Biochemist: An aspartate sits among hydrophobic residues on a helix of our target, a cyanobacterial HicB-like antitoxin domain-containing protein.

The target sequence is: MKYSILIQWSEEDKTYIASLPEWGKYAQTHGESYEEALENAKQVLADLVYAYEEMGKPLPQLQNLQTI

The starting nanobody is: EVQLVESGGGLVQPGGSLRLSCAASGRTISDLVLAWYRQAPGKGRELVAGILSLDLIVYADSVKGRFTISRDNAKNTLYLQMNSLRPEDTAVYYCAAGEKSRDIDGGPTTGRYPYWGQGTLVTVSS

How do they meet?

Structural biologist: Every structure and outcome here is computed rather than measured. Numbering runs sequentially along each chain, with no antibody scheme. That aspartate, target D47, hydrogen-bonds to binder S53 in CDR2. Nearby, binder L52, L54, L56 and V58 rest against target D47, V44, L48 and M55, respectively. The framework meets target A51, E54, M55 and K57, while CDR3 reaches D47 and Y50.

Biochemist: I only have budget for improvements. Does the binder mutant with L to Q at position 56 and T to N at 110 qualify?

Structural biologist: It doesn't; predicted binding is flat, so the starting design remains the parent, our best so far. Binder residue 56 trades target L48 for V44, and residue 110 loses its contact with target D47. Neither original contact seems indispensable.

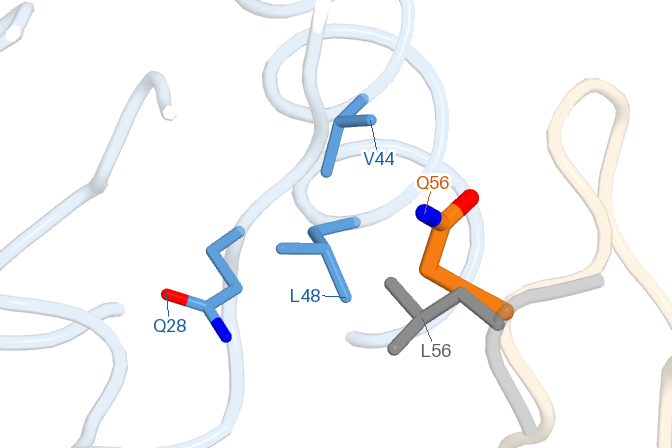
L to Q at binder position 56, with the old side chain gray, the new orange, and target Q28, V44 and L48 blue. Throughout, dashed lines are the polar contacts of just the one model drawn; the description keeps to bonds found in a majority of the models.

Biochemist: Would ordering V to M at 58, I to H at 104 and Y to L at 113 give me a better binder?

Structural biologist: No, a worse one is predicted. The parent's V58 and Y113 lie against target M55 and Y50, whereas the mutant has no reliable placement. Disturbing that hydrophobic packing could be the cost.

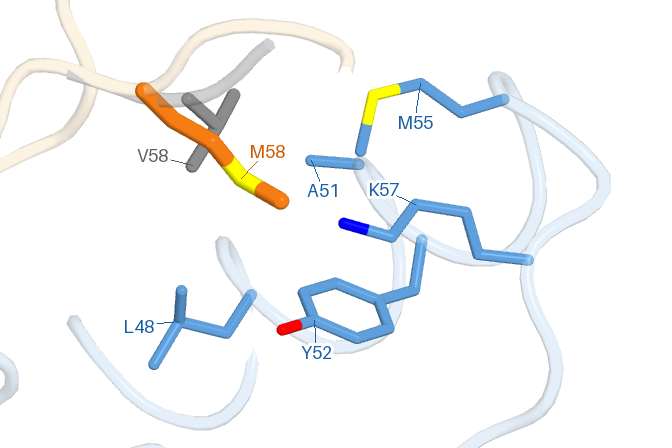
V to M at binder position 58, with target L48, A51, Y52, M55 and K57.

Biochemist: Would R to E at 102, T to N at 110 and G to P at 111 outcompete the parent?

Structural biologist: Plausibly not; they are modelled as evenly matched, and the parent stays. Binder residue 102 still grazes target Q43, while 110 and 111 let go of target D47 and Y50. A new backbone hydrogen bond between binder K100 and target Q43 may compensate.

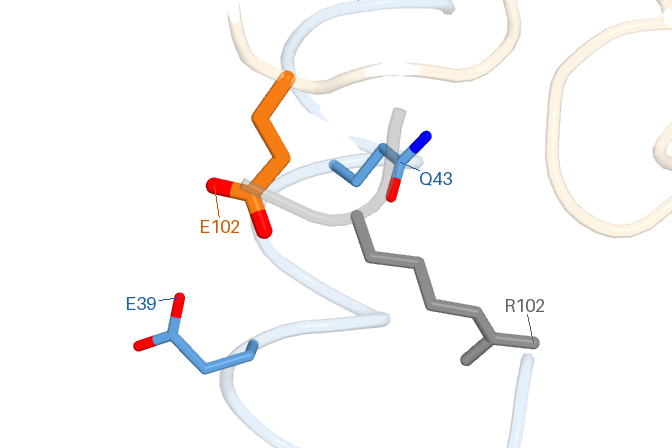
R to E at binder position 102, with the parent overlaid on the new pose beside target E39 and Q43.

Biochemist: Does binding rise after I to L at 57, S to Y at 101 and R to K at 102?

Structural biologist: No, it is predicted to fall. The parent's I57 makes no lasting contact, and its S101 and R102 only brush the target around Q43. The mutant's pose is uncertain, and those faint contacts don't explain why.

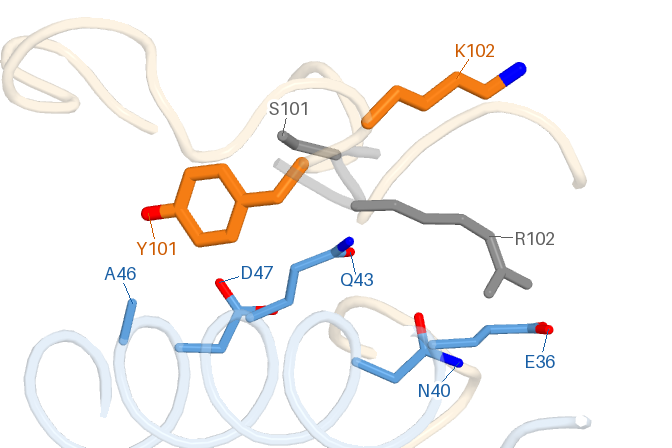
R to K at binder position 102 and S to Y at 101, with target E36, N40, Q43, A46 and D47.

Biochemist: After L to R at 52 and S to T at 53, how well does it bind?

Structural biologist: Probably less well, the predictions say, and no convincing pose emerges. Both original residues engage target D47. Arginine could pair with an aspartate in principle, but its length, or threonine's extra methyl, may upset the hydrogen bonding there.

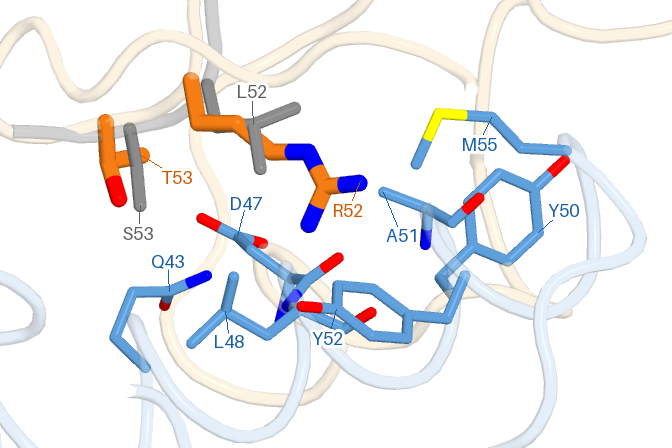
L to R at binder position 52 and S to T at 53, overlaid on the parent's pose near target Q43, D47, L48 and A51.

Biochemist: Does S to A at 101 with D to M at 103 bind more tightly than the parent?

Structural biologist: No, computed binding is weaker, with no dependable pose. The parent's S101 only skims target Q43, and its D103 has no steady partner, so the contacts leave this unexplained.

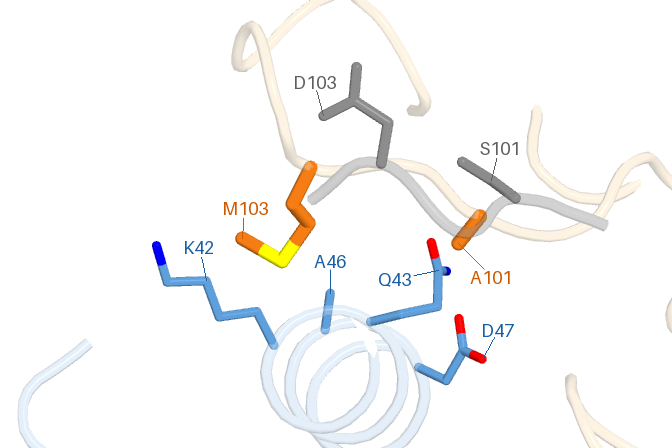
S to A at binder position 101 and D to M at 103, overlaid on the parent's pose near target K42, Q43, A46 and D47.

Biochemist: Does D to Y at 105 with G to A at 111 earn a place in my budget?

Structural biologist: It doesn't; predicted binding goes down. The parent's D105 has no stable target contact, and its G111 just grazes target Y50. The mutant cannot be placed reliably, perhaps because CDR3 changes shape.

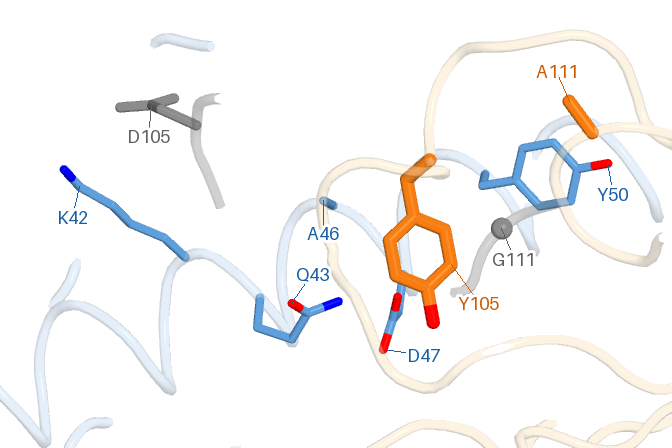
D to Y at binder position 105 and G to A at 111, overlaid on the parent's pose near target K42, Q43, D47 and Y50.

Biochemist: Would ordering G to S at 111 with R to F at 112 get me something better?

Structural biologist: No, it is expected to be worse. Both parent residues lightly touch target Y50. Phenylalanine might stack on that ring, but there is no trustworthy pose to support the idea.

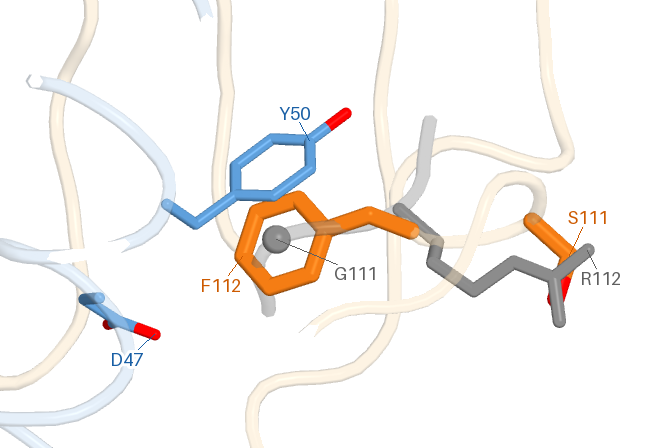
G to S at binder position 111 and R to F at 112, with target D47 and Y50.

Biochemist: Would L to W at 52, V to I at 58 and Y to K at 59 outcompete the parent?

Structural biologist: No, it would plausibly lose, going by the prediction. Binder L52 and V58 originally sit against target D47 and M55, with binder Y59 at the fringe. The mutant's placement is unresolved; larger side chains may crowd the helix.

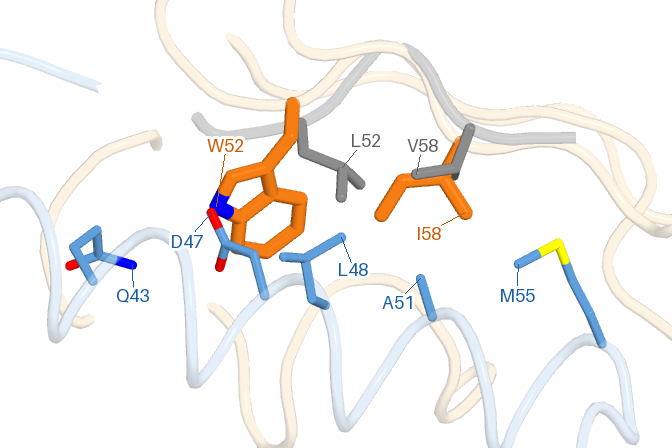
L to W at binder position 52 and V to I at 58, overlaid on the parent's pose near target D47, L48, A51 and M55.

Biochemist: Does binding rise after L to M at 56 and R to W at 112?

Structural biologist: No, modelled binding falls. The parent's L56 contacts target L48, and its R112 brushes target Y50. Both replacements are hydrophobic, yet no clear pose forms, and I can't separate their effects.

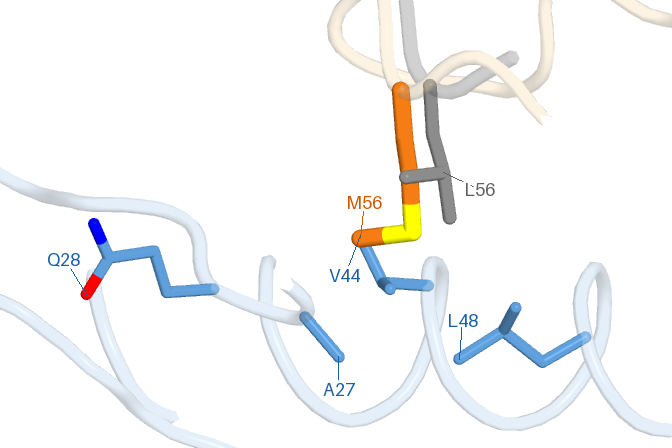
L to M at binder position 56, with target A27, Q28, V44 and L48.

Biochemist: How well does it bind after L to Y at 52, Y to K at 59 and G to K at 111?

Structural biologist: Probably less well, as modelled, with no settled pose. Tyrosine may be too bulky where binder L52 meets target D47. Binder Y59 borders target M55 and K57, so lysine there might also bring like charges together.

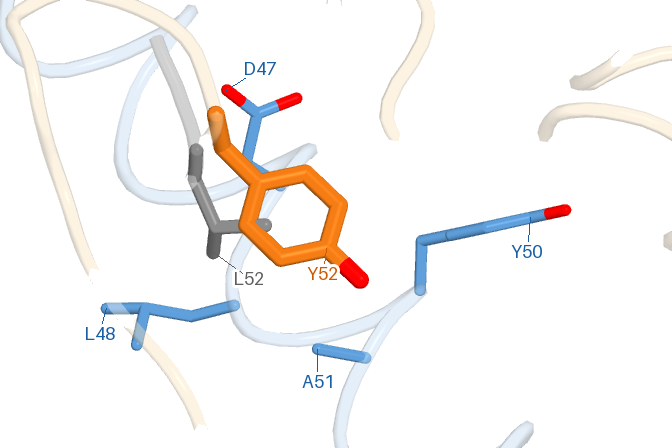
L to Y at binder position 52, with target D47, L48, Y50 and A51.

Biochemist: Is binding tighter with L to F at 56 and D to L at 103?

Structural biologist: No, it is predicted to be weaker, and the pose is doubtful. Binder D103 has no steady contact to lose, but a rigid ring may fit poorly where binder L56 meets target L48.

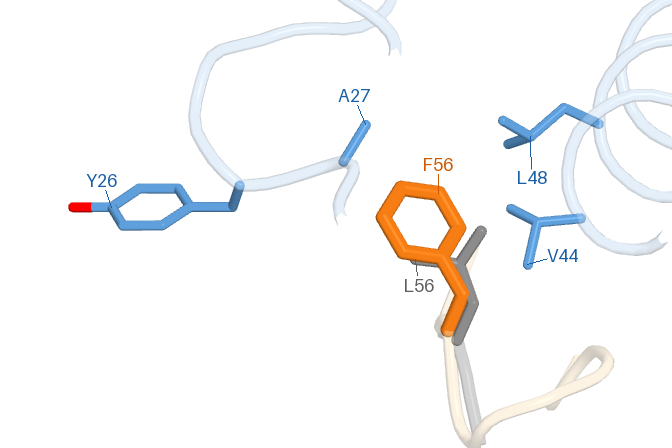
L to F at binder position 56, with target Y26, A27, V44 and L48.

Biochemist: Does L to F at 52 with V to Y at 58 qualify for my budget?

Structural biologist: It doesn't; expected binding drops. Aromatic rings replace the aliphatic side chains against target D47 and M55, and no credible arrangement results. Crowding is again a reasonable inference.

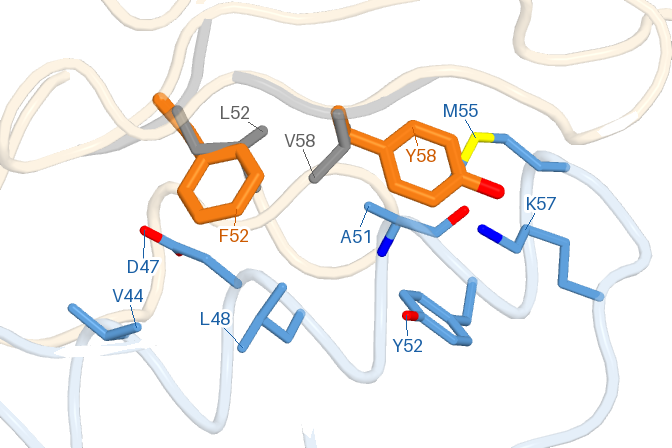
L to F at binder position 52 and V to Y at 58, overlaid on the parent's pose near target D47, L48, A51 and M55.

Biochemist: Would ordering L to I at 54 with Y to W at 113 improve on what I have?

Structural biologist: No, the prediction is a worse binder without a secure pose. The parent's L54 touches target T29, N40 and V44, and its Y113 touches target Y50. Either altered branching or the larger ring could spoil the fit.

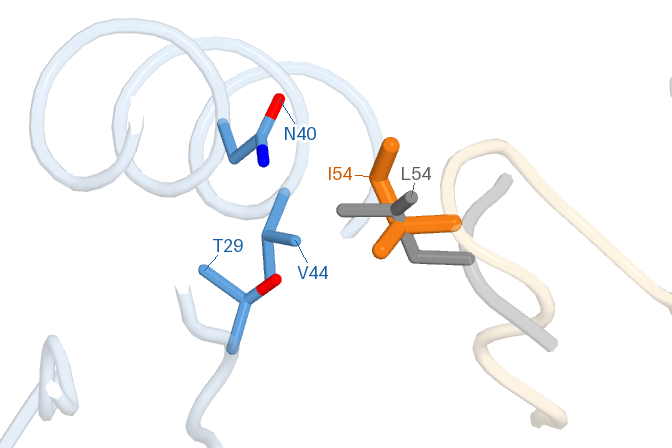
L to I at binder position 54, with target T29, N40 and V44.

Biochemist: Would L to V at 56, S to D at 101 and G to N at 111 outcompete the parent?

Structural biologist: Yes, plausibly it would: predicted binding is far better, and this becomes the parent. Binder residue 56 shifts from target L48 to V44, residue 101 leaves target Q43, and residue 111 still only grazes target Y50. However, binder T109 now packs against Y50, and binder R112 gains a backbone hydrogen bond to it. Compact valine and a rearranged CDR3 may seat the binder better, though no single edit can take the credit.

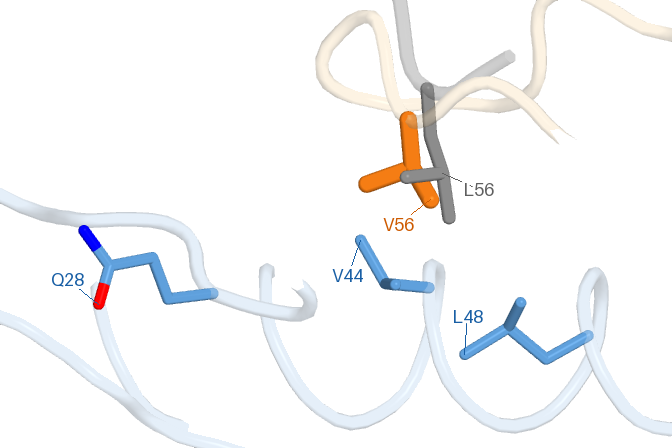
L to V at binder position 56, with target Q28, V44 and L48.

Biochemist: Does binding rise from this parent after L to F at 32 and L to G at 54?

Structural biologist: Yes, predicted binding rises, and both edits are kept. Binder residue 32, in CDR1, has no steady target contact either way. Glycine at 54 gives up leucine's packing and merely brushes target Q28, T29 and V44, but binder S53 now nestles against target Q43 and V44. Removing bulk may let CDR2 settle closer, although F32 could contribute indirectly.

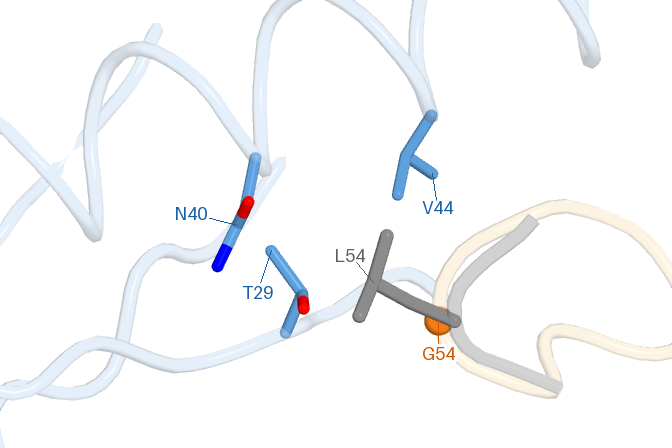
L to G at binder position 54, with target T29, N40 and V44.

Biochemist: Which design is best overall?

Structural biologist: That one, carrying F32, G54, V56, D101 and N111. It has a confidently modelled interface and is predicted to bind far better than the start.

Its sequence is: EVQLVESGGGLVQPGGSLRLSCAASGRTISDFVLAWYRQAPGKGRELVAGILSGDVIVYADSVKGRFTISRDNAKNTLYLQMNSLRPEDTAVYYCAAGEKDRDIDGGPTTNRYPYWGQGTLVTVSS

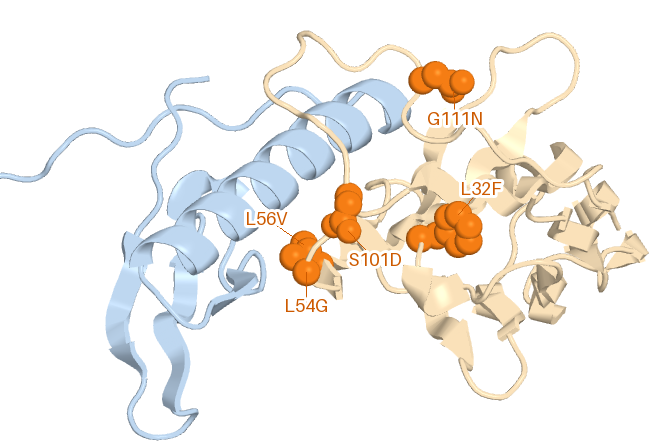
The whole final complex, with the target pale blue, the binder pale orange and side chains that differ from the start as orange spheres.

Biochemist: So what does this target want from a binder?

Structural biologist: The predictions favor polar partners for target D47: hydrogen bonds from binder S53 and salt bridges from R102 and R112. Beside them, they favor modest aliphatic side chains, with binder L52 on target D47, L48 and A51, V56 on A27 and V44, and V58 on M55. Glycine at binder position 54 appears to suit that fit.

Target Y50 is held by binder T109, R112 and aromatic Y113, while binder I104 covers target K42 and Q43. In the unedited framework, Y37 and L47 hydrogen-bond to target E54, and acidic D61 pairs with target K57.

The predictions argue against extra bulk at binder positions 52 and 58, methionine or phenylalanine at 56, and replacing Y113. Each of those came with other edits, so treat them as cautions rather than rules.